User: A tryptophan, the only one in my target, sits in a binding site made mostly of helices. The target is a MarR family transcriptional regulator, and the binder is a 63-residue minibinder.

Target: MHSIHLLDDDCFALRQASRHISKLYEYHLSTVDITPTQFSILGMLAVSAGLTMAELAKAMVMDRTTLVRALKPLQRRGLVATSAEGKRQRRLQIVLTVRGSKKLDDAAVHWAAAQASFEREFGAQQAAHLRSELFRMTHDTSDR

Starting binder: MAKRLSPEGARQARRFFATHFLMTLGNILADAPDDSPAETRRRLRLLARWHRFWMRRVDRLAQ

Here is the predicted structure of the unmutated complex.
């Protein structure tokens, strides 16, 4: 009944592909001591000019507990901070610090190298097609 | 804070969010055996909605 053939399971195949890509990005980003998850958090904060904890959890698709644990190393390293600025509703925001912004800029060079390596190995057009297919697949679940 | 993105900046932002989408999808699928099917579907819908939001935001900043 629950027999899953590892090679035939689309869920398993997607997890393996994601793990491979994550390891590629981890390899490149380790040069600047940033994980792919940490890089994503810093990038989100840079584009958004600050987010509440709830907004960041939704953007990262993480529960609050997981996000709090992911944020601790970034806070300890002085890359992100909490701020009362923009407190129209008196809600604290997580913001990128000056050190965090500089770290993101340094890390972006290595992220771009990881991206180039992935596109060289997989094919740039194939990578764009993969992204399109994955986005379409998740979009279909919103059709009810 | 700067509100405009150059064409190159917009390309990099789109690639950043596409990479985030793929990695987040992988994490959701890795969690799926421990989550209810309804929770997995909820997280996938949230990912898809935020991806559309970010793509539209990048498009606006590139104008």
């Amino acid at each position: 009944m629950h027999s899953i053939h590892l090679l035939d399971d689309d869920c398993f195949a997607l997890r393996q592909a994601s793990r491979h890509i994550s390891k590629l990005y981890e390899y490149h980003l380790s040069t600047v001591d940033i994980t792919p998850t940490q890089f994503s958090i810093l990038g989100m904060l840079a584009v958004s000019a600050g987010l509440t904890m709830a907004e960041l959890a939704k953007a990262m698709v993480m529960d609050r507990t997981t996000l709090v644990r992911a944020l601790k190393p970034l806070q300890r390293r002085g890359l992100v901070a909490t701020s009362a600025e923009g407190k129209r509703q008196r809600r604290l925001q997580i913001v990128l610090t000056v050190r965090g912004s500089k770290k993101l800029d340094d890390a972006a060079v290595h992220w771009a190298a990881a991206q180039a390596s992935f596109e060289r190995e997989f094919g740039a057009q194939q990578a764009a097609h993969l992204r399109s297919e994955l986005f379409r697949m998740t979009h279909d679940t919103s059709d009810r | 804070m700067a509100k405009r993105l150059s064409p190159e900046g917009a390309r990099q932002a789109r690639r950043f969010f596409a990479t985030h989408f793929l990695m987040t999808l992988g994490n959701i699928l890795a969690d799926a055996p421990d989550d209810s099917p309804a929770e997995t579907r909820r997280r996938l819908r949230l990912l898809a909605r935020w991806h559309r939001f970010w793509m539209r935001r990048v498009d606006r900043l590139a104008q």

Each mutant is built on the best design so far, the template, and compared with it. Is the mutant with H to L at position 51 a poorer binder than the start?

Model: Every structure and binding effect here is computed, not measured. Yes, it is predicted to be far poorer. H51, in the binder's second helix, rests against target F135, and with leucine the binder has no reliable placement. The histidine's flat ring or its polarity may be needed there.

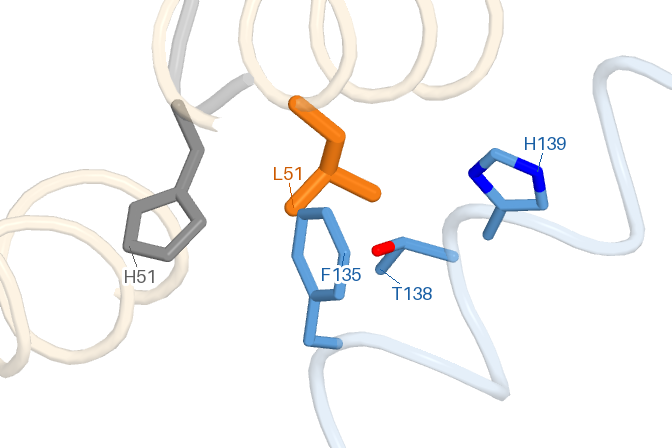
H to L at position 51, overlaid on the template's pose, with the old side chain gray, the new one orange, and target F135, T138 and H139 blue. The close-ups each come from a single predicted structure, whose polar contacts are dashed; the discussion ignores those that don't recur across predictions.

User: Would M to L at position 23 hurt the binder's grip?

Model: No, the predicted grip improves, and this mutant becomes the template. In the first helix, methionine lies against target I21, Y25 and P36, whereas leucine meets target S22. That shift alone does not explain the gain.

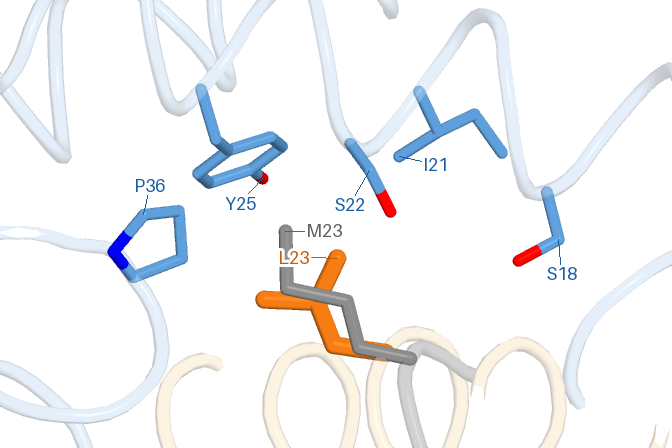
M to L at position 23, with target I21, S22, Y25 and P36.

User: Would you expect L to K at position 29 to help engagement?

Model: No, it is expected to hinder it. This first-helix leucine sits against target L14 and R15, while lysine only grazes R15, perhaps because like charges repel. Binder D31 gains contacts with target M62, D63 and T66, but target V61 loses its hydrogen bond from binder R43 and its contact with binder L46.

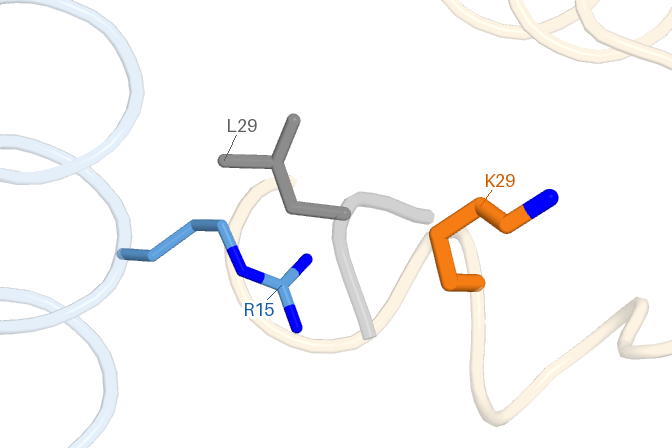
L to K at position 29 near target R15, with the old binder overlaid on the new pose.

User: Should I prioritize A to D at position 13?

Model: Yes, predicted binding rises, and the replacement is carried forward. Alanine has no stable contact from this first-helix position. Aspartate brushes target V47, and binder R57 gains a hydrogen bond to that valine's backbone, so the benefit may be indirect.

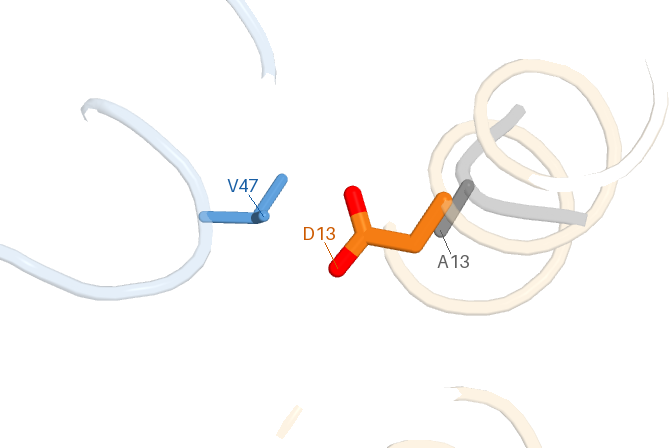
A to D at position 13, with target V47.

User: Does R to V at position 45 leave affinity intact?

Model: Yes, computed affinity is about the same, so the template stays. This second-helix arginine hydrogen-bonds to the backbone of target S142 and R144. Valine still touches S142 without those bonds, suggesting that they add little at the target's tail.

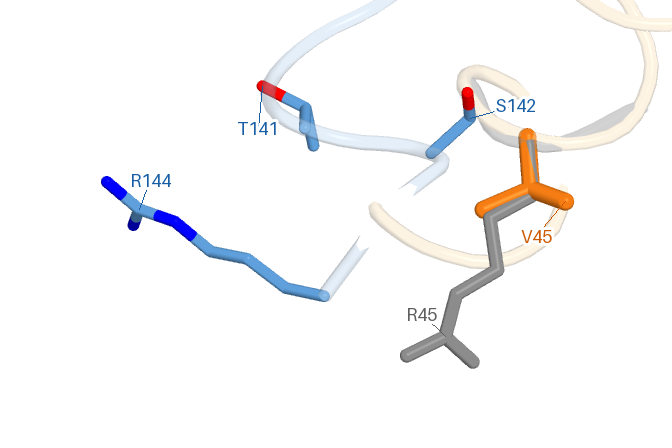
R to V at position 45, with target T141, S142 and R144.

User: Might R to I at position 15, with F to W at position 17, make a weaker binder?

Model: Yes, far weaker in the prediction. In the first helix, position 15 trades contact with target W111 for Q115, while position 17 stays against target M44 and V47. Binder T19 loses its hydrogen bond to target Q115, and new contacts elsewhere apparently fail to compensate. Neither replacement can be blamed alone.

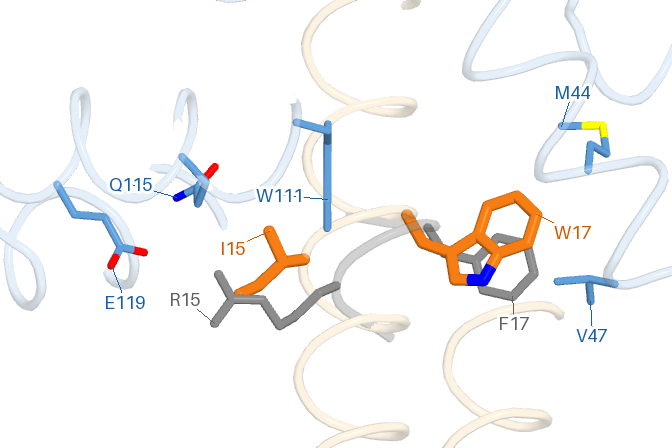
R to I at position 15 and F to W at position 17, with target M44, V47, W111 and Q115.

User: Is the mutant with I to A at position 28 and L to F at position 47 a poorer binder?

Model: Yes, it is modelled as far poorer. The original residues, one from each helix, both press on target V61, and the mutant finds no dependable binding position. Shrinking one and enlarging the other may spoil the fit around that valine, though their effects cannot be separated.

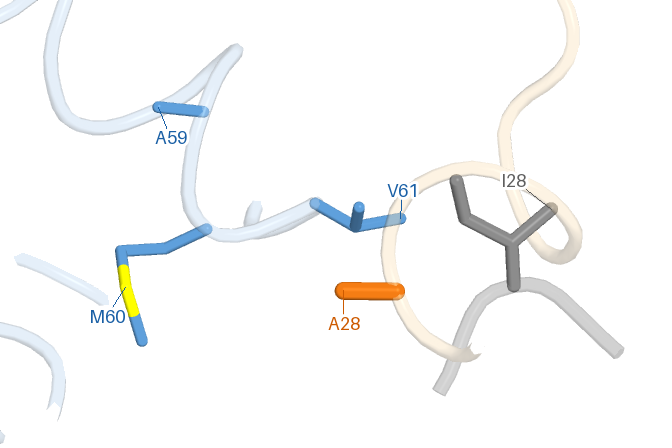
I to A at position 28, with target A59, M60 and V61.

User: Would Q to H at position 12, with F to L at position 17, hurt the grip?

Model: No, the predicted grip improves, and both enter the template. In the first helix, histidine reaches target W111 where glutamine has no lasting partner. Leucine gives up phenylalanine's contact with target V47 and only skims M44. Binder F16 now meets target V47, binder T19 hydrogen-bonds to target W111, and binder L23 reaches target P36. A closer fit around the tryptophan may explain the gain, but the credit belongs to the pair.

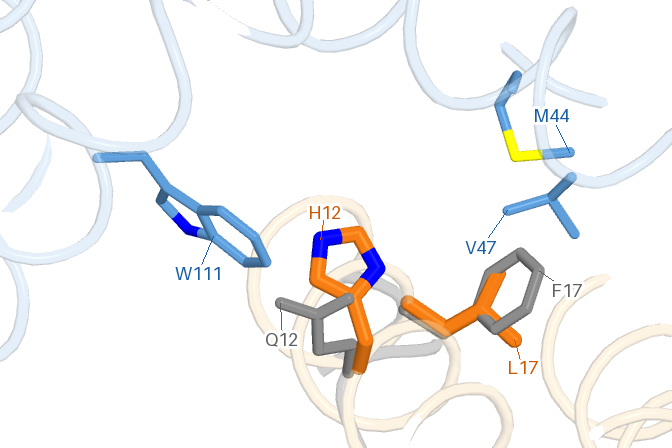
Q to H at position 12 and F to L at position 17, with target M44, V47 and W111.

User: Would you expect R to H at position 15 to help engagement?

Model: No, it is expected to hinder it greatly. Arginine lies against target W111 and hydrogen-bonds to Q115, while histidine hardly reaches Q115. Binder R52 also loses its packing against target H139. The position probably needs arginine's length and polar tip, which the earlier isoleucine also lacks.

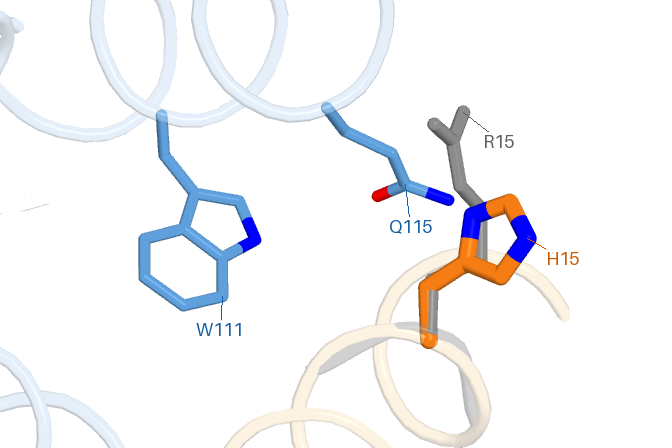
R to H at position 15, with target W111 and Q115.

User: Should I prioritize F to V at position 21?

Model: No, predicted binding falls sharply. This first-helix phenylalanine covers target L134, F135 and T138, and with valine no convincing complex emerges. Valine is probably too small for that largely nonpolar patch.

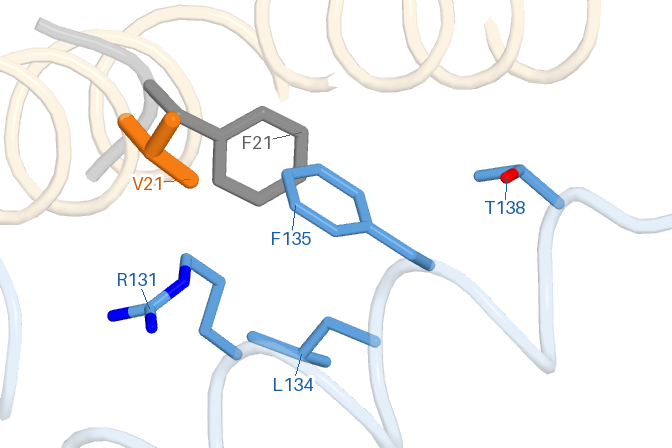
F to V at position 21, with target R131, L134, F135 and T138.

User: Does L to A at position 22 leave affinity intact?

Model: No, computed affinity drops steeply. Leucine, in the first helix, leans on target R131, whereas alanine makes only glancing contact with target S18. Binder P33 also parts from target R15. The lost nonpolar bulk may leave a gap.

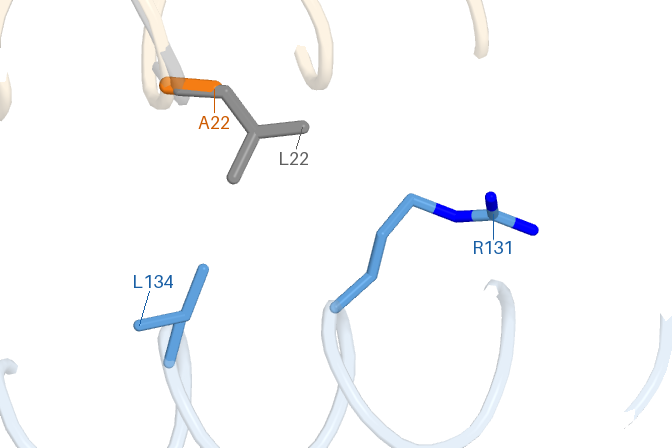
L to A at position 22, with target R131 and L134.

User: Can you tell me if L to F at position 25 makes a weaker binder?

Model: Yes, it is predicted to be weaker. This first-helix leucine nestles against target L134, while phenylalanine only brushes target L14, S18 and T138. Binder L29 gains a backbone hydrogen bond to target R15, but binder P33 and R52 lose packing contacts. The rigid ring may fit the space less well.

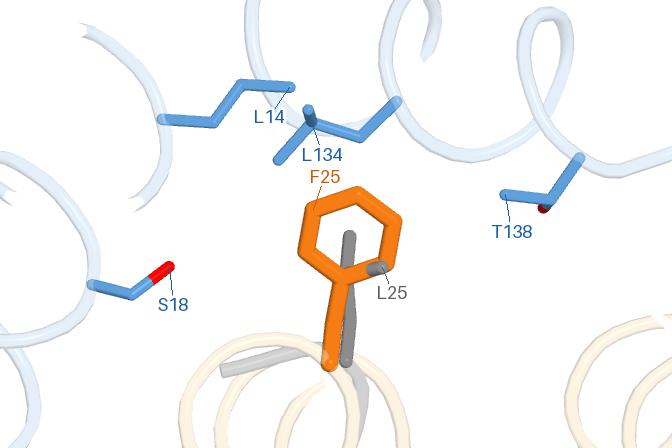
L to F at position 25, with target L14, S18, L134 and T138.

User: Is the mutant with L to V at position 29 a poorer binder?

Model: Yes, it is modelled as poorer. Both side chains touch target L14 and R15, so the contacts do not explain it. Valine's shorter reach or weaker preference for helices may contribute.

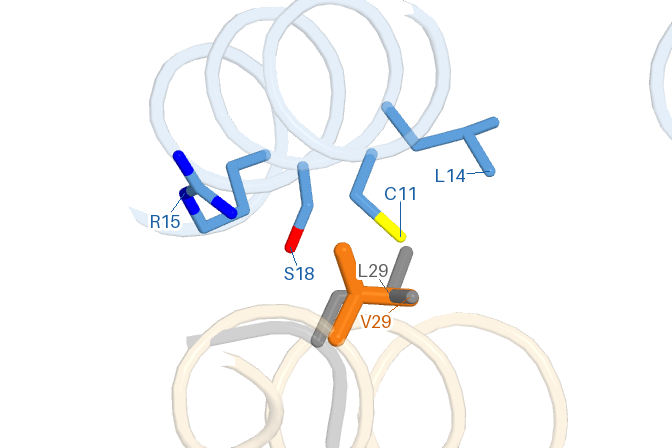
L to V at position 29, with target C11, L14, R15 and S18.

User: Would L to F at position 23, with W to Q at position 50, hurt the grip?

Model: No, the predicted grip improves, making this the template. Phenylalanine keeps leucine's contacts with target Y25 and P36. In the second helix, glutamine touches target K58 and A59, where tryptophan meets only K58. An aromatic ring may suit the tyrosine and proline, and a polar amide the lysine, but neither replacement is tested alone.

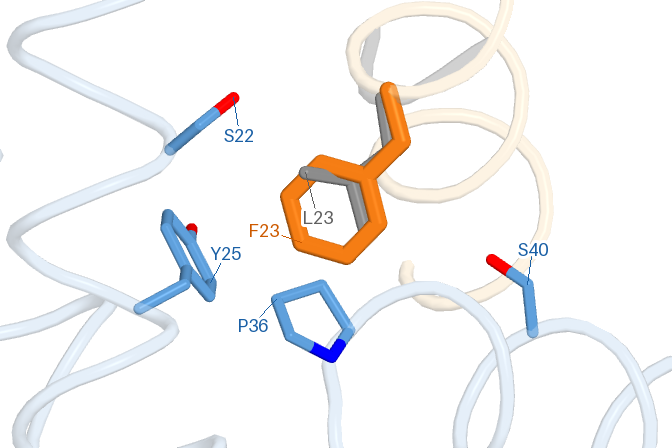
L to F at position 23, with target S22, Y25, P36 and S40.

User: Would you expect F to V at position 16, with L to W at position 29, to help engagement?

Model: No, the pair is expected to hinder it. The first-helix phenylalanine spans target F39, S40, G43, M44, V47 and W111, of which valine keeps only G43 and V47. Tryptophan touches target L14, as leucine does. Binder L17 settles against target M44, but binder H12 loses target W111. An underfilled pocket is a plausible cause, though position 29 may share the blame.

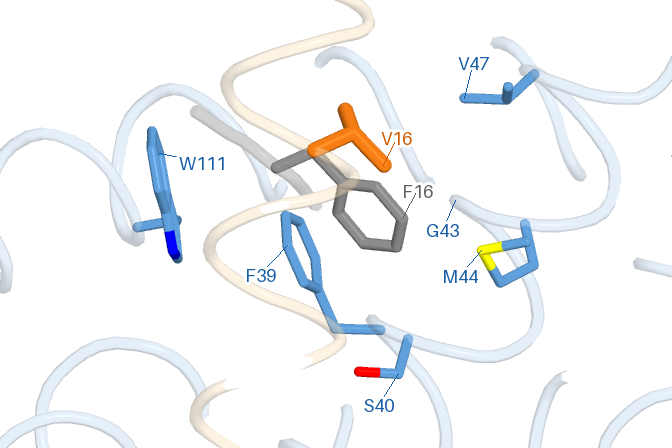
F to V at position 16, with target F39, S40, G43, M44, V47 and W111.

User: Should I prioritize R to Y at position 43, with L to Y at position 44?

Model: No, predicted binding falls sharply. In the second helix, arginine touches target V61 and hydrogen-bonds to its backbone, while leucine grazes target T138. The mutant cannot be placed with confidence. A lost hydrogen bond or crowding by either ring could be responsible.

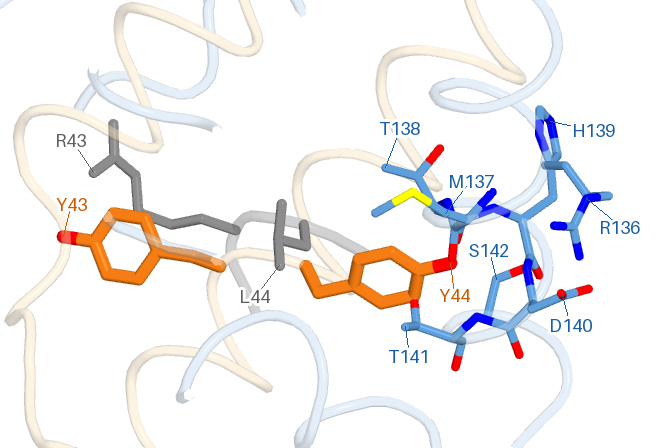
R to Y at position 43 and L to Y at position 44, overlaid on the template's pose, with target R136 through S142.

User: Which design comes out best?

Model: The best is this one: MAKRLSPEGARHDRRFLATHFLFTLGNILADAPDDSPAETRRRLRLLARQHRFWMRRVDRLAQ

It carries H12, D13, L17, F23 and Q50, and is predicted to bind far better than the start, with a confidently modelled interface.

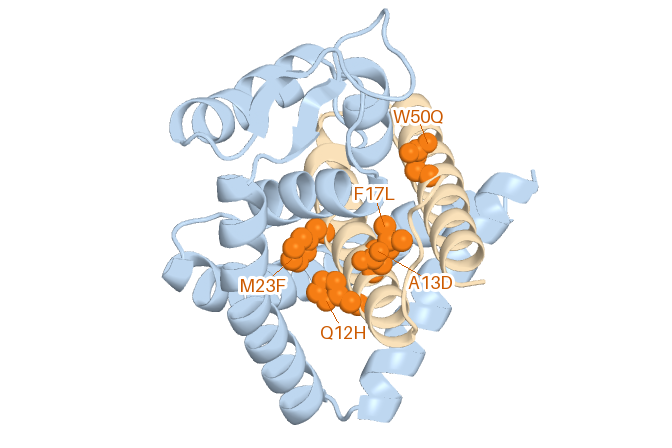
The whole final complex, with the target pale blue, the binder pale orange, and side chains that differ from the start as orange spheres.

User: What does this target want from a binder?

Model: The predictions favor a largely nonpolar first helix, with aromatic rings at position 16 beside target W111, at 21 on target L134 and F135, and at 23 against target Y25 and P36. Leucine is preferred to the alternatives tried at 22, 25 and 29. Binder H12, the long R15 and the hydrogen-bonding T19 gather around target W111, while binder H20 bonds to target S40 and A59. Aspartate beats alanine at 13.

In the second helix, they favor histidine at 51 against target F135, with glutamine at 50 beside target K58. Binder R43 holds the backbone of target V61. The evidence for positions 12, 16, 17, 43 and 50, and for the ring at 23, comes from paired replacements, and T19 and H20 are untested.

The predictions argue against shrinking 15, 21 or 22, putting leucine at 51, a ring at 25, or lysine or valine at 29, and reshaping the side chains around target V61.